A methionine on a helix of bacterial cyclic pyranopterin monophosphate synthase marks the site considered here. Its flexible, sulfur-containing side chain lies between a strip of aliphatic residues and a basic lysine and arginine pair. At the far end of the strip, a loop presents more lysines and an aspartate.

The target sequence is: MEELTHFNEQGRARMVDVSAKERTQRVARAGGRVLMSPATLELVRTGGIKKGDVLAVAQVAGIMAAKRCWELIPMCHPIQLTGVDVSFSLEEDGIALEASCRCCGETGVEMEAMTAASVAALTIYDMCKAVQRDMVVTDVRLLEKDGGKSGHFVRPEGEGEHGKHAE

The starting design, a 75-residue helical minibinder, is: SGEGYMRLLEKFKGFVNPDDAELQAAVAEIERRMTAVYAKEQKEEAEGGTEAQEKENLAAYHKLLDMMIAVLQAN

A model of the two together, with the target as the first chain:
């Protein structure tokens, strides 16, 4: 026995509109880290880097990179972001950073967040390279995503008792 | 360096929606102020430059970068 699926009042099949059901708030956070000496860190902290304001320039670069992710990552689609930010934490052995992206749409923004984190980290490297040549950009990874069919992902906070940070 | 900031300014200008008058007014203000800081910095460097002048210029650039960030986030 076959089931009739969808008909309008005139008996013609109607398309189920599923596109509106997939337009949700999509969010993603990505992390990164630039390992550097305490001397270089102190220059960043005190505004002593001659090339300019390291963290503010890196923040600009990361935001711009998120909005151009589709130009850099060939399989990504253009996405209208409704929010982008990059923030930083100075640590004993470097600078940790976090990029967040959000949109209202049908695709996630994890690659936009990852690209923002990557370019912000590279910008920190570029701003500081005259002072230190052996910095390491590392730990670029997805921290959180939500709003899609696959559900909420949060990277476990295992940087402590459960082992060393992935480098 | 001031040249690096001026290159960043040109990239930033091309990024902002040309049809948004409010954002474009903010872009014009950022351009005017950053160009002025750059010119002041170049003159000070030619005259020897002091640590106090360098700190003042860093603070001025920082404010302008914060304005760029706000424009980019609103764009």
């Amino acid at each position: 026995m076959e089931e009739l699926t969808h008909f309008n009042e005139q008996g013609r099949a109607r398309m189920v509109d599923v596109s509106a059901k997939e337009r949700t708030q999509r969010v993603a956070r990505a992390g990164g880290r630039v390992l550097m000496s305490p001397a270089t860190l102190e220059l960043v902290r005190t505004g002593g880097i001659k090339k300019g304001d390291v963290l503010a320039v890196a923040q600009v670069a990361g935001i711009m990179a998120a909005k151009r992710c589709w130009e850099l990552i060939p399989m990504c689609h253009p996405i209208q972001l409704t929010g982008v930010d990059v923030s930083f934490s100075l640590e004993e052995d470097g600078i940790a950073l976090e990029a967040s992206c959000r949109c209202c749409g049908e695709t996630g923004v994890e690659m936009e967040a990852m690209t923002a984190a990557s370019v912000a980290a590279l910008t920190i490297y570029d701003m500081c390279k005259a002072v230190q040549r052996d910095m390491v950009v590392t730990d670029v990874r997805l921290l959180e995503k939500d709003g899609g069919k696959s559900g909420h992902f949060v990277r476990p906070e295992g940087e402590g008792e459960h082992g060393k940070h992935a480098e | 360096s001031g040249e690096g900031y001026m290159r960043l300014l040109e990239k930033f200008k091309g990024f902002v929606n040309p049809d948004d008058a409010e954002l474009q007014a903010a872009v014009a203000e950022i351009e005017r102020r950053m160009t002025a800081v750059y010119a002041k910095e170049q003159k000070e460097e030619a005259e020897g430059g002091t640590e106090a002048q360098e700190k003042e210029n860093l603070a001025a650039y920082h404010k302008l970068l914060d304005m760029m960030i706000a424009v980019l986030q609103a764009n």

The binder's third helix lays Leu65, Ile69 and Leu72 along the target's strip, which runs from Ala56 and Val57 through Val60 and Ile63 to the methionine, Met64. The binder's first helix flanks them with Tyr5, Leu8 and Phe15. Each trial alters the current lead, the best design so far, and is compared with it. All structures and outcomes are computed predictions, and none has been measured in an experiment.

## Trial 1: Ile69Met

If Ile69Met is tested, it is expected to come out far behind the starting design, which remains the current lead. Ile69 sits midway along the binder's hydrophobic row, against the target's Gln59, Val60 and Ile63. Methionine reaches the same residues, so the contacts do not explain the loss. A compact, branched side chain may simply fit here better than a flexible one.

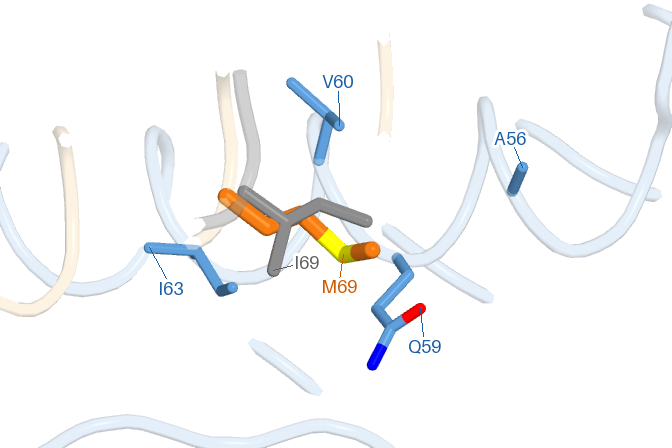
Ile69Met, with the old side chain in gray, the new one in orange, and target residues Ala56, Gln59, Val60 and Ile63 in blue. Each close-up shows one of several predicted models, with close polar atoms joined by dashes; the text goes by what most predictions agree on, which may be fewer bonds.

## Trial 2: Leu65Phe and Leu72Ile

The variant with Leu65Phe and Leu72Ile is predicted to bind less tightly than the current lead, and neither edit is kept. Phe65 still meets the target's Ala56 but loses Val57, while Ile72 retains leucine's contacts with Ile63, Met64 and Lys67. Elsewhere, binder Leu8 gains target Val57 and the Gln73 backbone bonds to Lys67, but binder Ser1 loses its backbone hydrogen bond to Lys51. A poorly fitting ring at position 65 is plausible, though the edits cannot be separated.

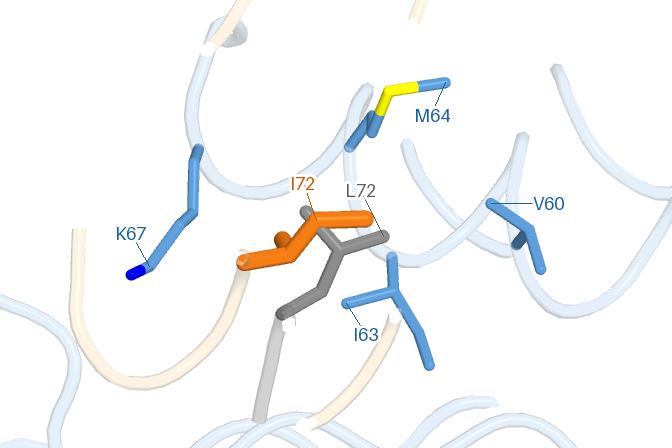
Leu72Ile beside target residues Val60, Ile63, Met64 and Lys67.

## Trial 3: Asn75Asp

The model suggests that Asn75Asp leaves affinity for the target higher than before. At the binder's C-terminus, asparagine only grazes the target's Lys67. Aspartate is almost the same size but negatively charged, and it forms a salt bridge with that lysine, the likely source of the gain. The edit joins the current lead.

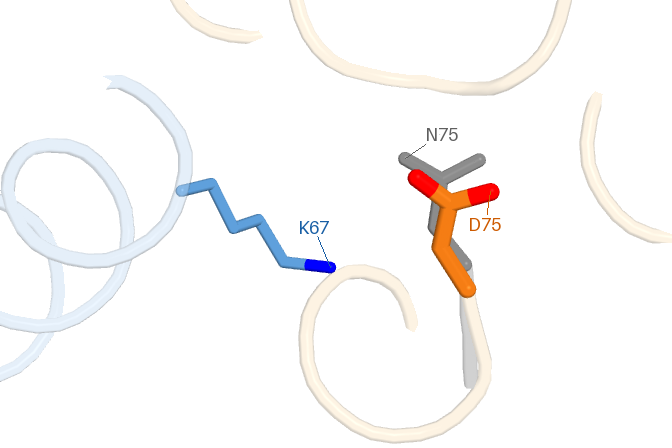
Asn75Asp beside the target's Lys67.

## Trial 4: Tyr5Gln

If Tyr5Gln is tested, it is expected to come out about level with the current lead. In the first helix, Tyr5 rests on the target's Gly52 and donates a hydrogen bond to the Asp53 backbone. Glutamine merely brushes Lys51, Gly52 and Val57, which suggests that the tyrosine's contacts bring little net benefit. Tyr5 nevertheless stays.

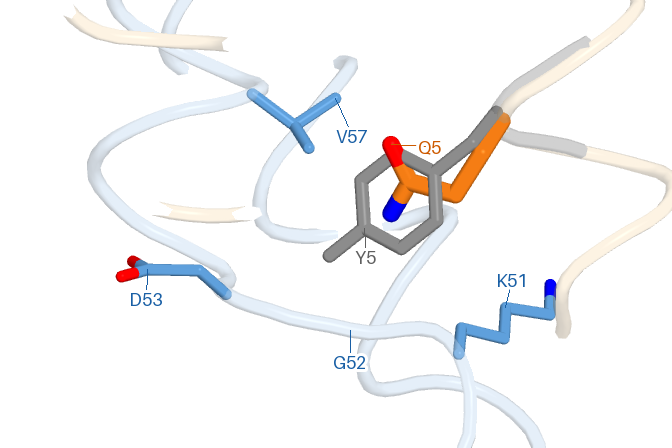
Tyr5Gln with target residues Lys51, Gly52, Asp53 and Val57.

## Trial 5: Phe15Trp and Leu72Met

The complex between the target and the variant carrying Phe15Trp and Leu72Met is modelled as weaker than that of the current lead, so both edits are dropped. Trp15 keeps phenylalanine's contacts with the target's Met64, Lys67 and Arg68, adding Ile63 and a hydrogen bond to the Met64 backbone. Binder Met72 gains Val60 but gives up the backbone hydrogen bond to Lys67. That loss or crowding around Met64 could be responsible; broader contact need not mean better fit.

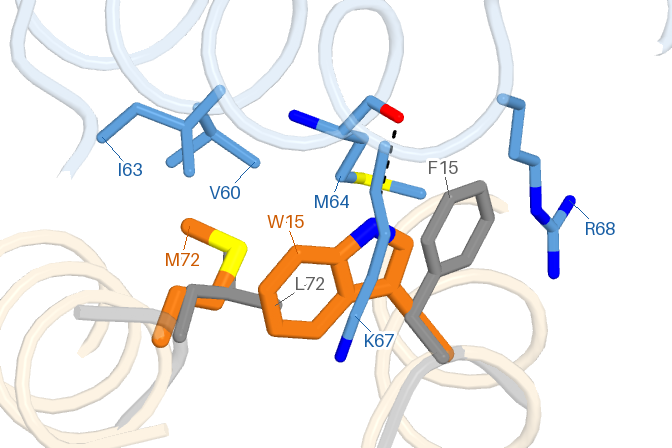
Phe15Trp and Leu72Met with target residues Val60, Ile63, Met64, Lys67 and Arg68.

## Trial 6: Ile69Glu

The model suggests that Ile69Glu leaves affinity far lower than before, and isoleucine is retained. In the current lead, Ile69 lies against the target's Gln59 and Val60. Glutamate trades Val60 for Ile63, while binder Gln73 loses its contact with Ile63 and its hydrogen bond to Asp85. A carboxylate probably pays heavily for shedding water against this largely nonpolar surface.

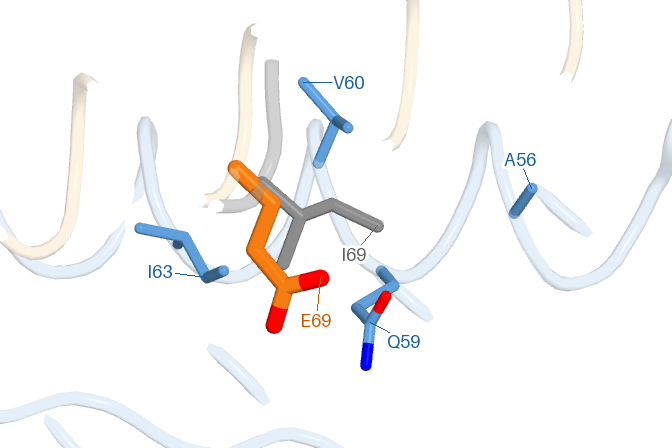
Ile69Glu with target residues Ala56, Gln59, Val60 and Ile63.

## Trial 7: Leu65Val

Put to the test, Leu65Val is expected to fall far behind the current lead, and it is set aside. Leu65 spans the target's Ala56 and Val57, whereas valine, one carbon shorter, reaches only Ala56. Both side chains are hydrophobic, so the difference appears to lie in reach and shape, perhaps compounded by valine's lower preference for helices.

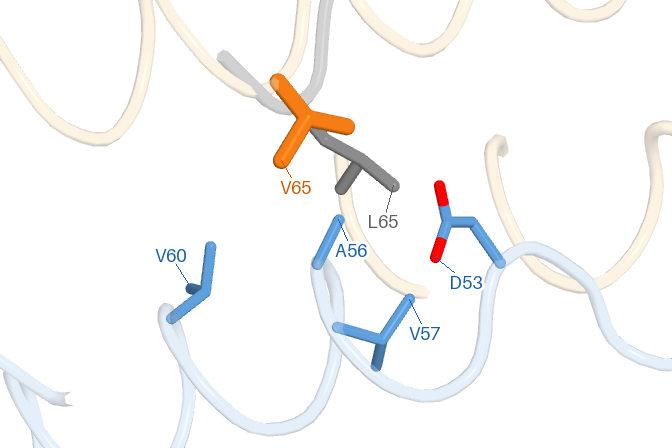
Leu65Val with target residues Asp53, Ala56, Val57 and Val60.

## Trial 8: His62Leu and Leu65Ile

With His62Leu and Leu65Ile, the binder is predicted to hold the target less tightly than the current lead does, and neither edit is carried forward. In the third helix, His62 forms a hydrogen bond with the target's Asp53, which leucine can only lean against. Ile65 keeps Ala56 but misses Val57, as phenylalanine and valine do, and binder Leu8 loses Val60. Either edit could account for the decline.

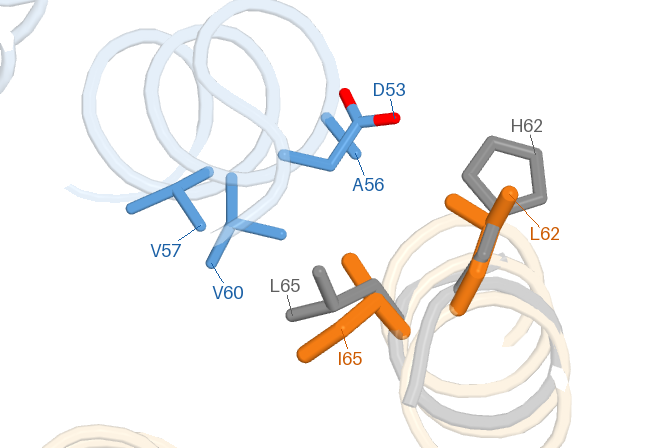
His62Leu and Leu65Ile with target residues Asp53, Ala56, Val57 and Val60.

## Trial 9: Tyr5Trp and Gly14Tyr

According to the model, Tyr5Trp with Gly14Tyr leaves affinity far lower than before, so the current lead stands. Trp5 touches the target's Gly52 and Val57 but lacks tyrosine's hydrogen bond to Asp53, and binder Leu8 loses Val60. Position 14 only skims the target's Arg68 with either residue. Because Gln5 gives up the same hydrogen bond at no evident cost, added bulk disturbing the first helix seems a likelier cause, although neither edit is isolated.

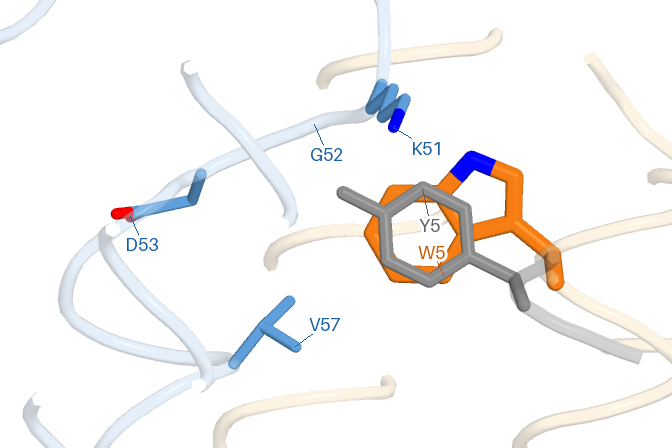
Tyr5Trp with target residues Lys51, Gly52, Asp53 and Val57.

## Trial 10: Ser1Asp and Leu72Tyr

If Ser1Asp and Leu72Tyr are tested together, they are expected to trail the current lead by a wide margin, and both are discarded. At the N-terminus, Asp1 keeps the backbone hydrogen bonds to the target's Lys50 and Lys51 and now also rests against Lys51. Tyr72 preserves leucine's contacts and adds target Val60, but neighbouring Gln73 loses Ile63. The ring may crowd this end of the helix, though a cost from Asp1 cannot be excluded.

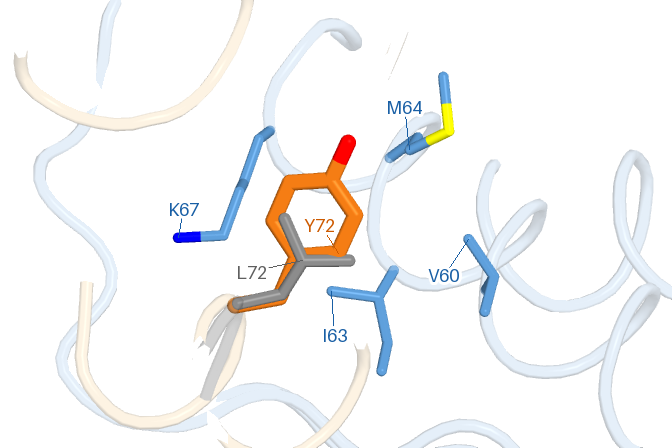
Leu72Tyr with target residues Val60, Ile63, Met64 and Lys67.

## Trial 11: Lys11Met

The Lys11Met variant is predicted to bind about as tightly as the current lead, and lysine stays. From the first helix, Lys11 makes only glancing contact with the target's Met64. Methionine settles against it, and binder Leu72 gains packing with Lys67, yet these additions bring no clear advantage.

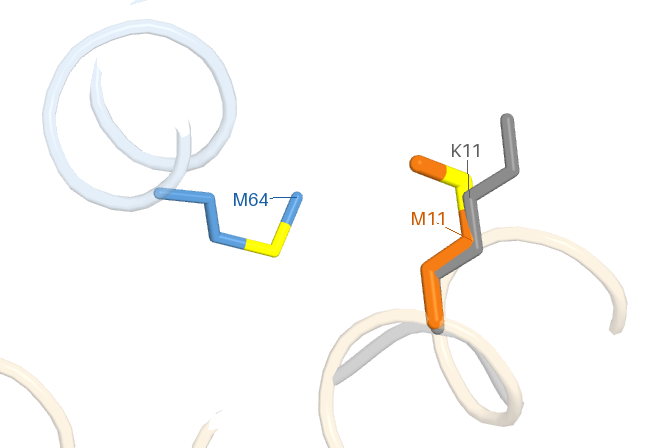
Lys11Met beside the target's Met64.

## Trial 12: Gln42Leu

The model suggests that Gln42Leu leaves affinity roughly where it was. Position 42 lies in the binder's second helix, where neither side chain makes lasting contact with the target, so the added hydrophobicity presumably finds no partner there. The edit is not adopted.

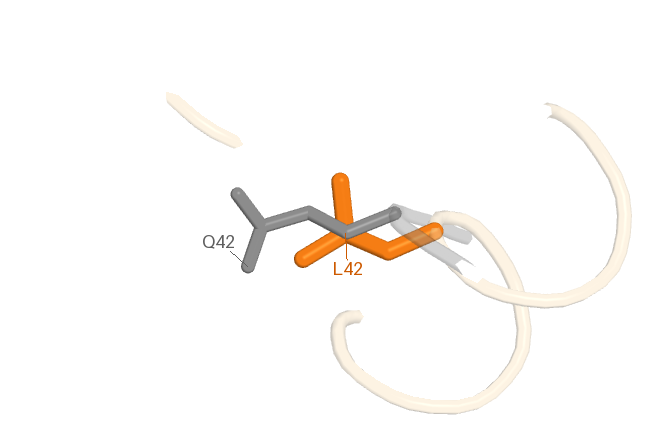
Gln42Leu, with no target residue near enough to be shown.

## Trial 13: Phe12Gly

If Phe12Gly is tested, it is expected to come out far behind the current lead, which keeps its phenylalanine. Either residue scarcely reaches the target's Met64, but with the ring gone, binder Leu72 loses its own contact with Met64. Phe12 probably supports the interface from within the binder, and glycine may also destabilize the first helix.

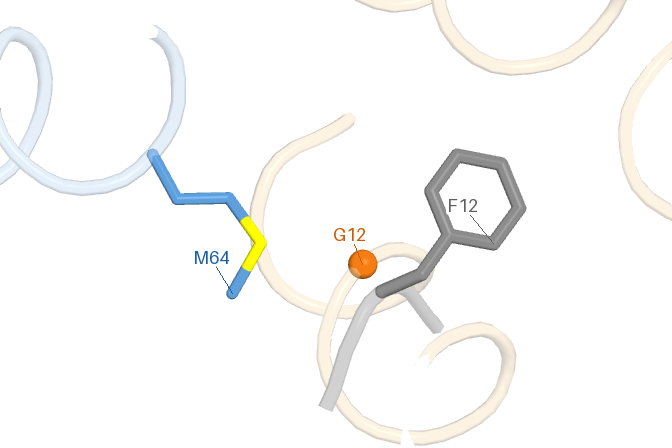
Phe12Gly near the target's Met64.

## Trial 14: Phe15Val and His62Ser

The complex between the target and the variant with Phe15Val and His62Ser is modelled as tighter than that of the current lead, and both edits are carried forward. Val15 still meets the target's Met64, Lys67 and Arg68, while Ser62 preserves the hydrogen bond to Asp53 and also nestles against it. Binder Lys11, Met68 and Leu72 gain packing with Met64, Val60 and Lys67, respectively. Smaller side chains may let the helices seat more closely, but neither edit can take the credit alone.

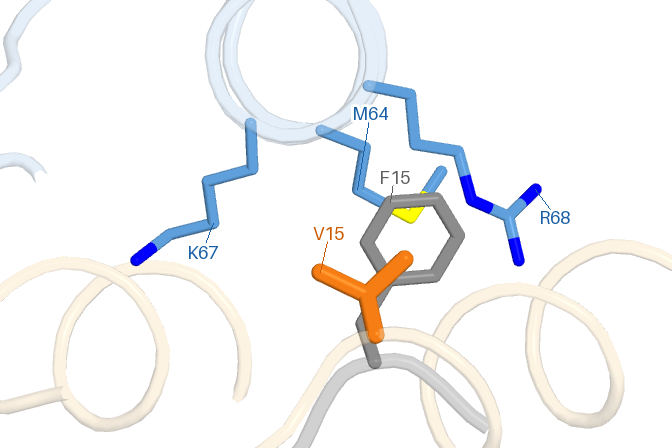
Phe15Val with target residues Met64, Lys67 and Arg68.

## Trial 15: Asp66His

The model suggests that Asp66His leaves affinity higher than before, and the edit is kept. In the third helix, Asp66 has no stable partner on the target, whereas histidine forms a hydrogen bond with Asp53 and lies against Ala56. Removing a negative charge near Asp53 may help as well. Binder Tyr5 shifts its hydrogen bond from the backbone of Asp53 to that of Lys51, and binder Leu58 gains contact with Gly52.

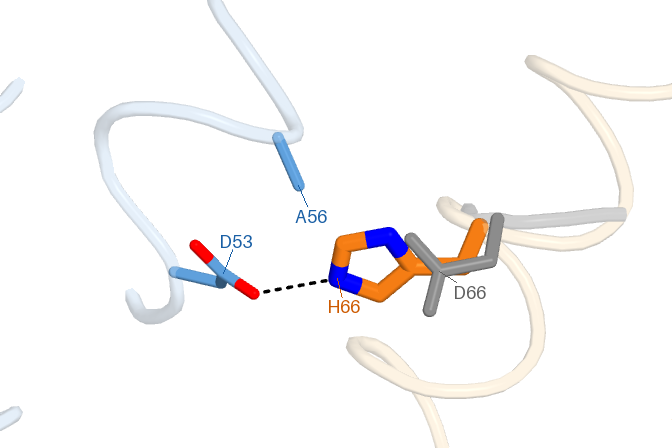
Asp66His with target residues Asp53 and Ala56.

## What the target favors

The best design overall combines Phe15Val, His62Ser, Asp66His and Asn75Asp. It is predicted to bind far better than the start, with a confidently modelled interface.

Its sequence is: SGEGYMRLLEKFKGVVNPDDAELQAAVAEIERRMTAVYAKEQKEEAEGGTEAQEKENLAAYSKLLHMMIAVLQAD

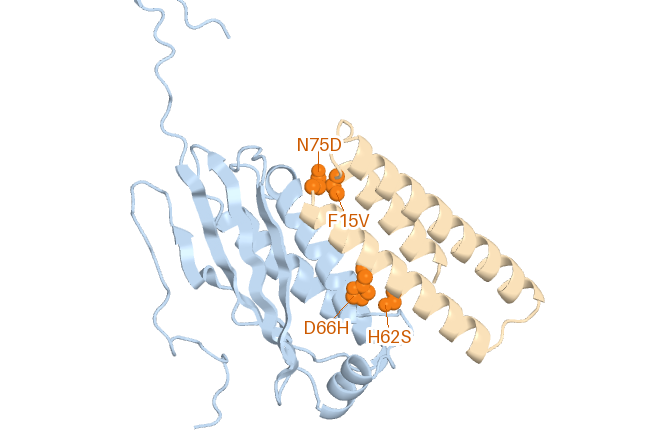
The whole final complex, with the target in pale blue, the binder in pale orange and the side chains that differ from the start as orange spheres.

The predictions favor an aliphatic row of Leu65, Ile69 and Leu72 against the target helix from Ala56 to Met64. Binder position 65 needs the shape to reach Val57, and position 69 prefers isoleucine to methionine or glutamate. The case for Leu72 rests only on paired edits. Behind this row, Phe12 is worth preserving despite its slight direct contact.

At the ends of the strip, the predictions favor polar complementarity: hydrogen-bond donors at binder positions 62 and 66 for the target's Asp53, and a carboxylate at position 75 for its Lys67. The smaller Val15 and Ser62 are favored as a pair. They disfavor a charge or a shortened side chain within the hydrophobic row, and variants that bring larger aromatic rings to the interface fare worse, even when they touch more of the target.